Student: The target is pullulanase from Anaerobiospirillum thomasii, with this sequence: MTVAACAASLLVLCSCQSHDGSSNLLNPGMSIDGREIYLRGEMNDYAVMSAYRLNKIDENTFCTVAPLRADWAPYRFKFADSAWSSGSNFGYAAPPGVLHVDGPKVKLNAASRFEELSFSPDEDGNYRFCLIKDGKSYHATVDKSDDELATLHDLLFNSGSLLSTLN

The starting minibinder has this sequence: NRRFFSNLSRKERAEARRKQFLLYLARMLIKYAERELKENGESDEAVAEERKALREVVRNGDKASLAELVSALKGLVQALQRAYRRRQQ

Backbone model:
């Protein structure tokens, strides 16, 4: 029966490709109502860039890494989708919205308009910015990072824009 | 330190930030390539020259031109994509 042969071929393809979203384990992102969330700010001129997409670390934690220079501080920024949509446009919930390495997490407002977060690195290096879910609340943190590779795999193989970004 | 950007035009600041990002990407790509070779247990001569070329540009840092950096990055990205596709076949 040709049906059995087709089913065997489909099973091999399915097991190799993982069609139900698990293929995105190499490139899991954060999205709200289908809108992906990015780090957008002075580190990247508020651009929507795959390199600055928040990537899932665990069930409630989504992070990206940015190279920063101390002599370019301060860096103002937000977490937001491409359209700055209410519900996915994250700024500080209460001033001053300043993050510190190893400091307390900063509560966020998902319907932000003008409430930009701020970070001033004390030294040049790579910094991990995280958005943390806690029920209906969101918080931001920043840490110094050695983690170099998770975002890069995504840029190389799941984004047609890496080479175009280089243009 | 903060005054570095106060003396530059908007265009010059944007170019400086782009170069910083590309140098960061270059350093990460070199580390990624080294890990890929080790993890897959192979010497990939197709990426060895591209890694060397990009490593030279990164060593030059801010002294390398943007064009040199972009060219070297494209070379290694394309080589890594080819190597990945070969392994998936």
């Amino acid at each position: 029966m040709t049906v059995a042969a087709c089913a065997a071929s489909l099973l091999v393809l399915c097991s190799c490709q993982s069609h139900d979203g698990s293929s995105n384990l190499l490139n899991p992102g954060m999205s709200i109502d289908g809108r992906e969330i990015y780090l957008r700010g002075e580190m990247n001129d508020y651009a929507v860039m795959s390199a600055y997409r928040l990537n899932k670390i665990d069930e409630n934690t989504f992070c990206t890494v940015a190279p920063l220079r101390a002599d370019w501080a301060p860096y103002r920024f937000k977490f937001a989708d491409s359209a700055w949509s209410s519900g996915s446009n994250f700024g500080y919930a209460a001033p001053p919205g300043v993050l510190h390495v190893d400091g307390p997490k900063v509560k966020l407002n998902a319907a932000s308009r003008f409430e930009e977060l701020s970070f001033s690195p004390d030294e040049d290096g790579n910094y991990r910015f995280c958005l943390i879910k806690d029920g209906k609340s969101y918080h931001a943190t920043v840490d110094k990072s050695d983690d170099e590779l998770a975002t890069l795999h995504d840029l190389l193989f799941n984004s047609g824009s890496l080479l175009s970004t280089l243009n | 330190n903060r005054r570095f950007f106060s003396n530059l035009s908007r265009k010059e600041r944007a170019e400086a930030r782009r170069k910083q990002f590309l140098l960061y990407l270059a350093r990460m790509l070199i580390k990624y390539a080294e890990r890929e070779l080790k993890e897959n247990g192979e010497s990939d001569e197709a990426v060895a020259e591209e890694r060397k070329a990009l490593r030279e540009v990164v060593r030059n840092g801010d002294k390398a031109s943007l064009a040199e950096l972009v060219s070297a990055l494209k070379g290694l990205v394309q080589a890594l994509q080819r190597a990945y596709r070969r392994r998936q076949q």

Tutor: Every structure and binding outcome we discuss is a computational prediction, and none comes from an assay.

Student: Does Y84W in the binder strengthen or weaken the complex with the target?

Tutor: It is predicted to do neither. Position 84 is in helix 4, and with either tyrosine or the larger tryptophan there, the binder cannot be placed reliably on the target. That leaves no contacts to compare, and the starting sequence remains the working design.

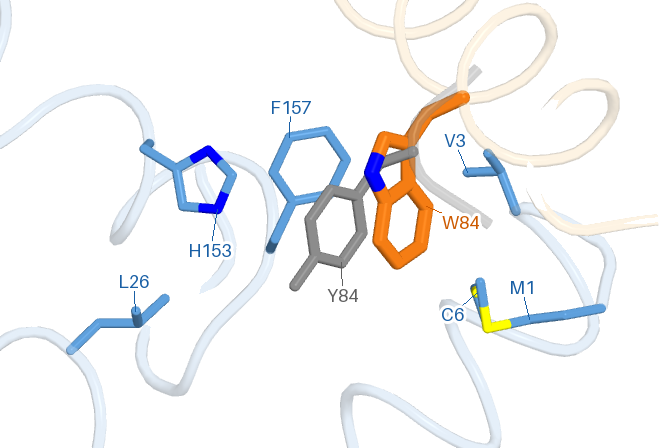
Y84W is shown with the old side chain in gray, the new one in orange, and target residues, including His153 and Phe157, in blue. These views use one predicted model apiece and draw its polar contacts as dashes; the text goes by what most predictions agree on, which may be fewer bonds.

Student: Would M28Q/V70K hurt how this binder sticks to the target?

Tutor: No, it is actually predicted to help, and the binder now takes up a well-defined position. In helix 2, Gln28 lies against target Glu148 and hydrogen-bonds to the backbone of target Leu149. In helix 4, Lys70 rests on target Leu166.

Glutamine's amide can donate a hydrogen bond, which methionine's side chain cannot, and lysine reaches farther than valine. Either could matter, but they arrive together, so neither gets the credit alone. Both enter the working design.

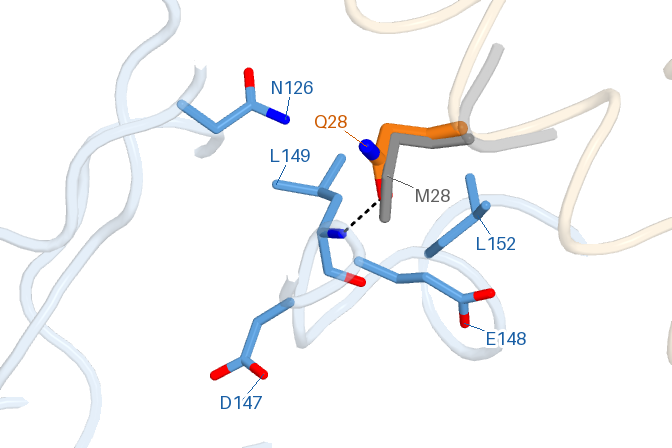
M28Q is shown with target Asn126, Asp147, Glu148, Leu149 and Leu152.

Student: Would N1S/Y24W/V77I tighten or loosen the grip on the target?

Tutor: Tighten it, according to the prediction. Tyr24 in helix 2 lies against target Val65, Pro67, Asn126 and Leu149. Trp24 keeps Pro67 and Asn126 and adds a hydrogen bond to the latter. Ile77 in helix 4 meets the same target leucines as valine, Leu156, Leu162 and Leu163, perhaps filling the space more fully. At the binder's tip, Asn1 grazes target Pro74, while Ser1 has no lasting contact.

Elsewhere, binder Ala14 gains contact with target Asp45. Binder Arg17 leaves target Met43 and hydrogen-bonds to the backbone of target Trp72, and binder Lys70 bonds to that of target Leu166. The three mutations' contributions cannot be separated, and all are carried forward.

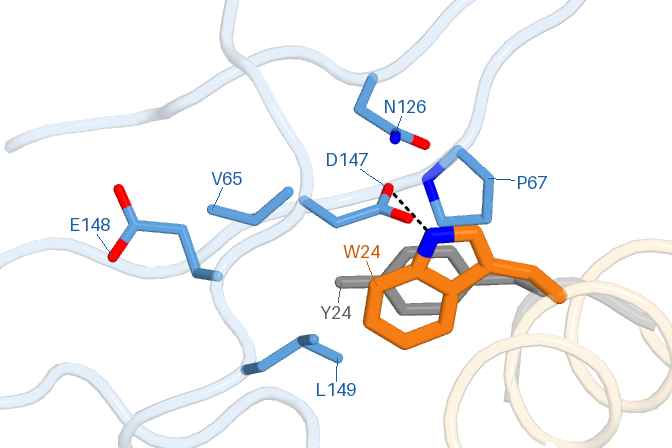
Y24W is shown with target residues including Val65, Pro67, Asn126 and Leu149.

Student: Would the A14N/K70Y/Q81V variant bind the target less well than the working design?

Tutor: Yes, it is predicted to bind far less well, with no dependable placement. In the working design, Ala14 in helix 2 touches target Asp45, and Lys70 holds target Leu166. Gln81 in helix 4 lies against target Phe157 and hydrogen-bonds to the backbone of target Leu156. Valine's side chain cannot make that bond, and the other replacements may crowd their neighbors, but any of the three could be responsible. None is kept.

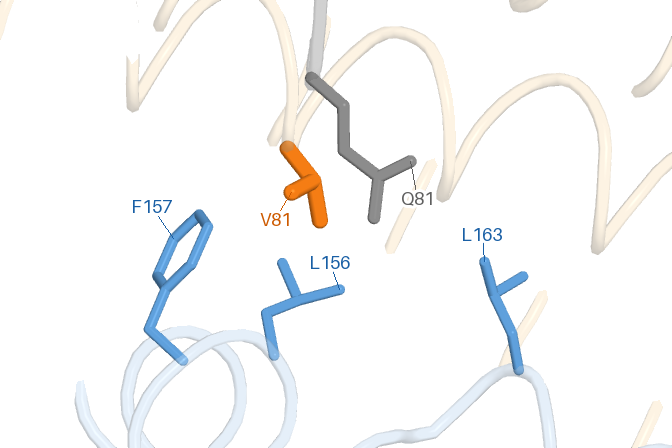
Q81V is shown with target Leu156, Phe157 and Leu163.

Student: Does Q28E strengthen or weaken the complex?

Tutor: It weakens the modelled complex. Binder Gln28 sits against target Leu149, whereas glutamate only brushes that residue and target Asn126, Asp147 and Leu152. Binder Arg17 also loses contact with target Tyr75, and binder Arg18 loses its hydrogen bond to the backbone of target Thr165. Since the side chain's shape hardly changes, the likely trouble is a negative charge near the target's acidic Asp147 and Glu148. Gln28 stays.

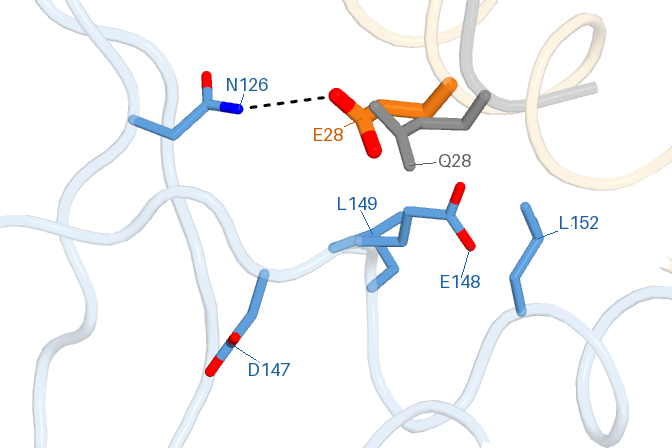
Q28E is shown with target Asn126, Asp147, Glu148, Leu149 and Leu152.

Student: Would Y32N hurt how the binder sticks?

Tutor: Yes, it's predicted to hurt badly. Tyr32 in helix 2 nestles among target Leu152, His153, Leu156 and Phe157 and hydrogen-bonds to His153. With asparagine, no convincing bound arrangement emerges. Asparagine can form hydrogen bonds too, but it is probably too short and polar to replace a ring on this largely hydrophobic target helix. Tyr32 stays.

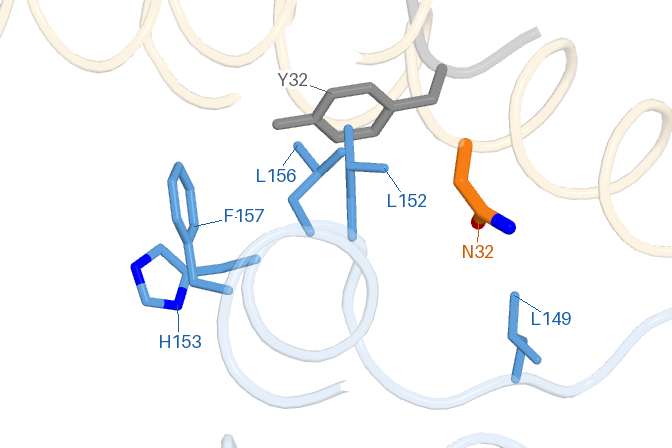
Y32N is shown with target Leu149, Leu152, His153, Leu156 and Phe157.

Student: Would Q20R tighten or loosen the grip?

Tutor: It is expected to loosen it greatly. Gln20 in helix 2 fits against target Pro67, Arg69 and Trp72, and with arginine the binder's position becomes uncertain. A longer, positively charged side chain may fit poorly there and be repelled by target Arg69. The mutation is dropped.

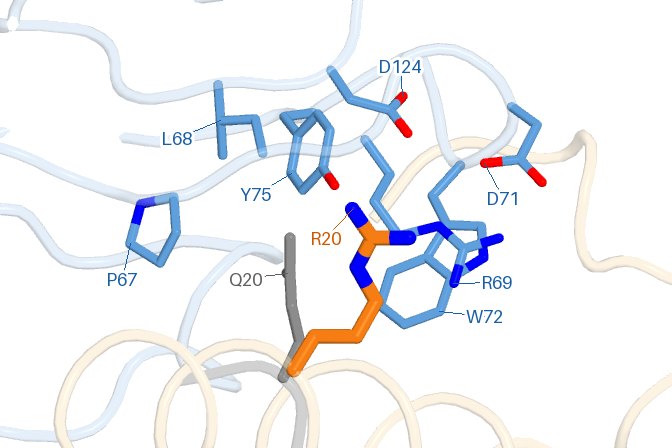
Q20R is laid onto the earlier design's pose, with target residues including Pro67, Arg69 and Trp72.

Student: Would the A16E/L73Q variant bind less well than the working design?

Tutor: Yes, much less well in the prediction, which no longer settles on a complex. Ala16 in helix 2 touches target Trp72, and Leu73 in helix 4 touches target Leu166. Each mutation puts a charged or polar group into a nonpolar contact, where shedding water is presumably costly. This pair cannot tell us which matters more, and neither is kept.

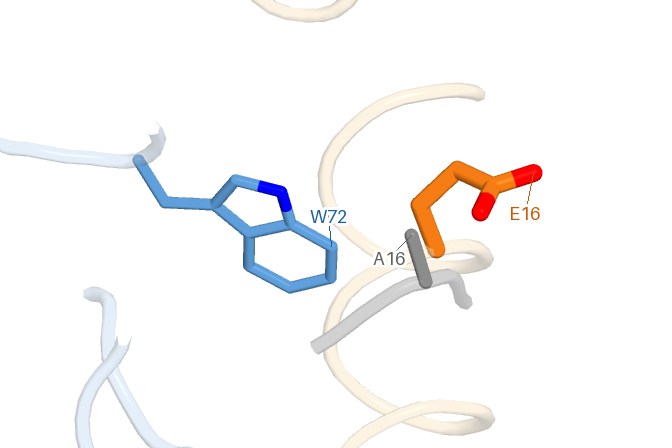
A16E is shown with target Trp72.

Student: Does F21L strengthen or weaken the complex?

Tutor: It sharply weakens the predicted complex. Phe21 in helix 2 spans target Met49, Ala51 and Tyr52, while the leucine variant finds no clear place to sit. Leucine is hydrophobic too, so this patch seems to need the breadth or flatness of the ring as well. Phe21 stays.

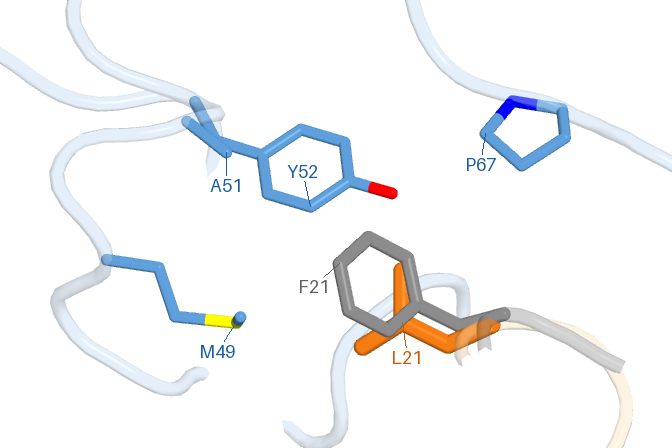
F21L is shown with target Met49, Ala51, Tyr52 and Pro67.

Student: Would L29K hurt how the binder sticks to the target?

Tutor: Yes, it's predicted to hurt a great deal. Leu29 in helix 2 meets target Leu152 and Leu156, and with lysine there is no trustworthy bound structure. Burying a charge between those leucines is the likely cost, so the working design keeps Leu29.

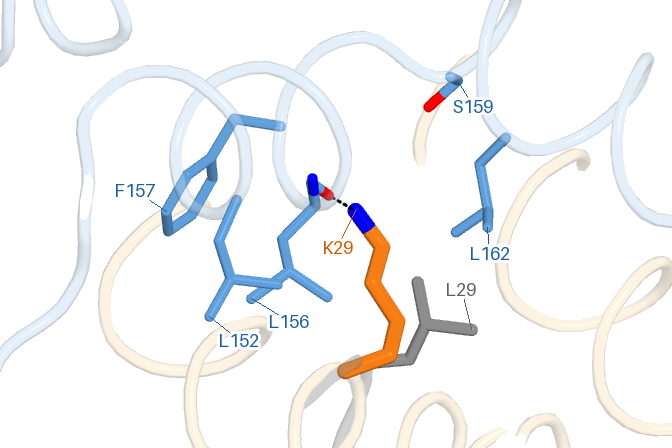
L29K is shown with target residues including Leu152, Leu156 and Leu162.

Student: Would F5S tighten or loosen the grip?

Tutor: Loosen it, as computed. Phe5 in helix 1 leans on target Trp72, whereas serine makes no stable contact. Binder Phe4 takes up contact with that tryptophan, but apparently does not make up for the missing ring. Phe5 stays.

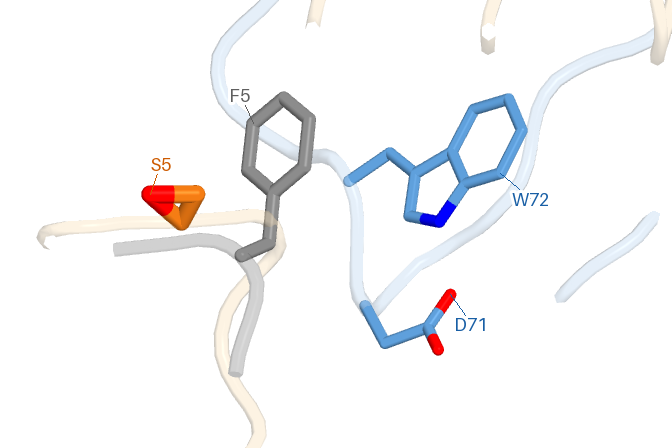
F5S is shown with target Asp71 and Trp72.

Student: Would the R18Q variant bind less well than the working design?

Tutor: No, it is predicted to bind better. Arg18 in helix 2 hydrogen-bonds to the backbone of target Thr165, while Gln18 has no persistent partner on the target. Binder Lys70 also loses its bond to the backbone of target Leu166. In exchange, binder Arg2 gains contact with target Asp71, and binder Lys74 with target Leu166.

The binder may be settling a little differently, but the contacts do not clearly explain the gain. R18Q joins the working design.

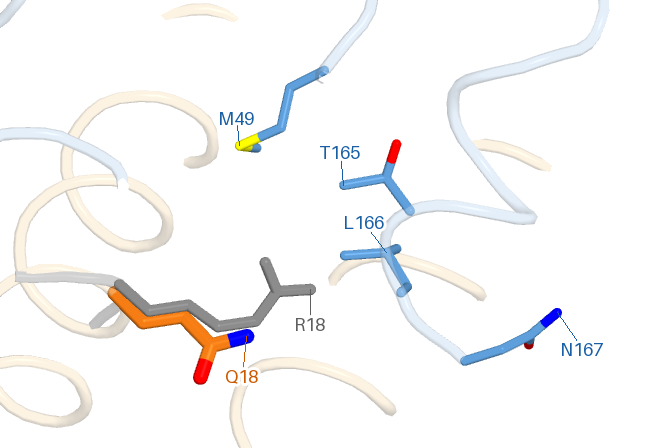
R18Q is shown with target Met49, Thr165, Leu166 and Asn167.

Student: Does F5W strengthen or weaken the complex?

Tutor: Neither, by the prediction. Tryptophan rests against target Trp72 just as phenylalanine does. Taken with the serine variant, this suggests that binder position 5 benefits from a sizeable nonpolar surface, with nothing evident to gain from a larger ring. The working design keeps Phe5.

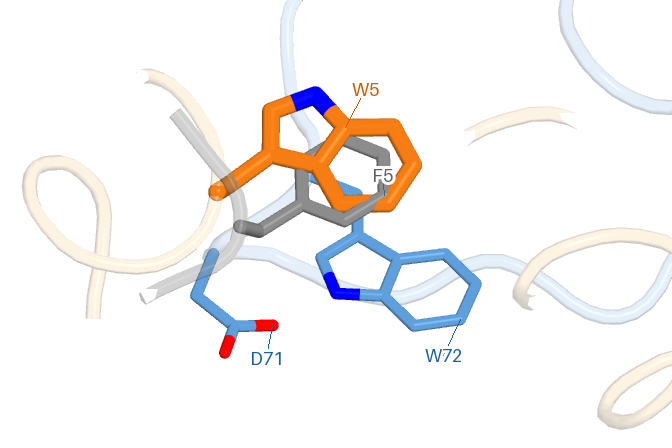
F5W is shown with target Asp71 and Trp72.

Student: Would F5M/A14G/L80I hurt how the binder sticks?

Tutor: Yes, it's expected to hurt severely. Met5 still reaches target Trp72, but Gly14 loses alanine's contact with target Asp45. In helix 4, Leu80 sits against target Leu156, whereas Ile80 only skims it and target Phe157. Other contacts go too: binder Gln20 with target Pro67, binder Trp24 with target Asn126, and binder Tyr32 with target Phe157.

Glycine may destabilize helix 2, and isoleucine's branching near the backbone may spoil the fit, but no single mutation can be blamed. All three are discarded.

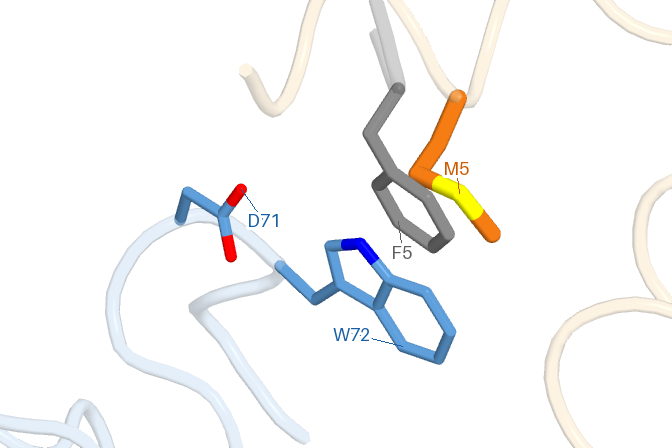
F5M is shown with target Asp71 and Trp72.

Student: Would L73M tighten or loosen the grip?

Tutor: Loosen it drastically, the prediction says. Binder Leu73 lies against target Leu166, and with methionine the binder has no reliable placement. Methionine, like the glutamine in the earlier pair, lacks leucine's compact, forked hydrocarbon tip, so shape may matter here. Still, that contact alone hardly explains so large a loss. Leu73 stays.

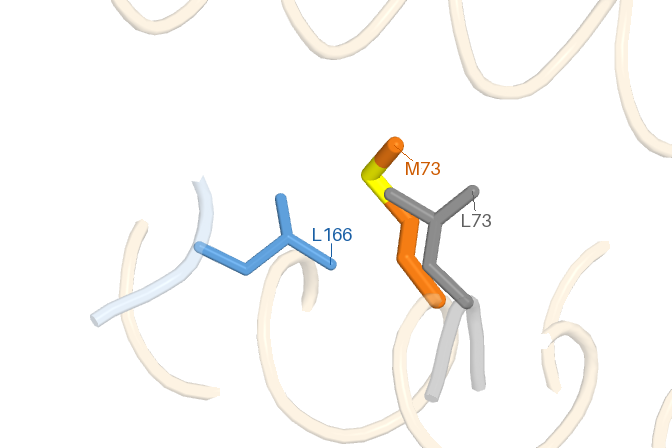
L73M is shown with target Leu166.

Student: Would the Q20H variant bind less well than the working design?

Tutor: No, its predicted binding is better. Binder Gln20 touches target Pro67, Arg69 and Trp72 and, in this working design, hydrogen-bonds to the backbone of Pro67. His20 gives up the bond but keeps those neighbors and adds target Leu68. Meanwhile, binder Arg2 slips away from target Asp71, and binder Gln28 no longer nestles against target Leu149.

A compact, mostly neutral ring may suit this spot better than either glutamine or the long, charged arginine. Q20H is kept.

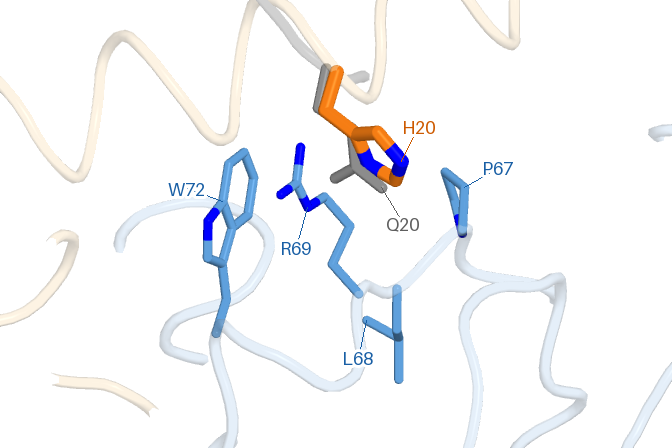
Q20H is shown with target Pro67, Leu68, Arg69 and Trp72.

Student: Which design comes out best overall?

Tutor: The one carrying N1S/R18Q/Q20H/Y24W/M28Q/V70K/V77I. It is predicted to bind far better than the start, and its interface is modelled with confidence. Its sequence is: SRRFFSNLSRKERAEARQKHFLLWLARQLIKYAERELKENGESDEAVAEERKALREVVRNGDKASLAELKSALKGLIQALQRAYRRRQQ

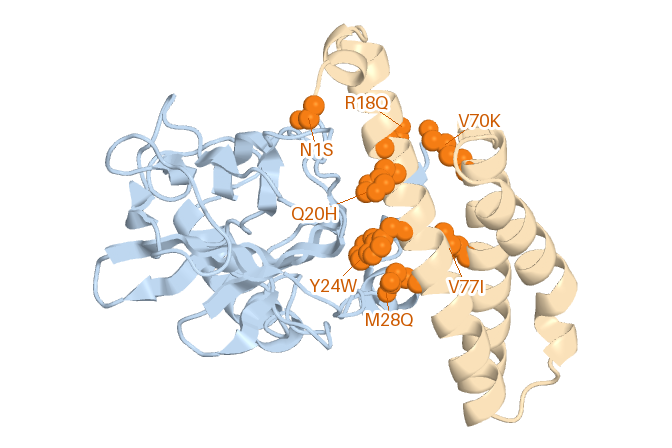
The whole final complex is shown with the target in pale blue, the binder in pale orange, and side chains that differ from the start as orange spheres.

Student: What does this target want from a binder?

Tutor: The predictions favor hydrophobic cover for the target's helical surface from Leu152 to Leu166. Binder Leu25, Leu29 and Tyr32 supply it from helix 2, and Leu73, Ile77, Leu80 and Tyr84 from helix 4. They also favor rings against the target's loops and strands: binder Phe21 by target Met49 and Tyr52, binder His20 and Trp24 by target Pro67, and phenylalanine or tryptophan at binder position 5 by target Trp72.

Polar side chains complete the modelled interface. Binder Arg2, Arg17, Gln28, Lys70 and Gln81 hydrogen-bond to the target's backbone in the final complex. Binder Arg10 and Arg35 form salt bridges with target Asp45 and Glu148, respectively, though no variant tests those.

The predictions argue against giving up the rings at binder positions 5, 21 and 32, putting positive charge at 20 or 29, or putting negative charge at 28. They also caution against treating hydrophobic residues as interchangeable, since they strongly prefer phenylalanine to leucine at 21, and leucine to methionine at 73.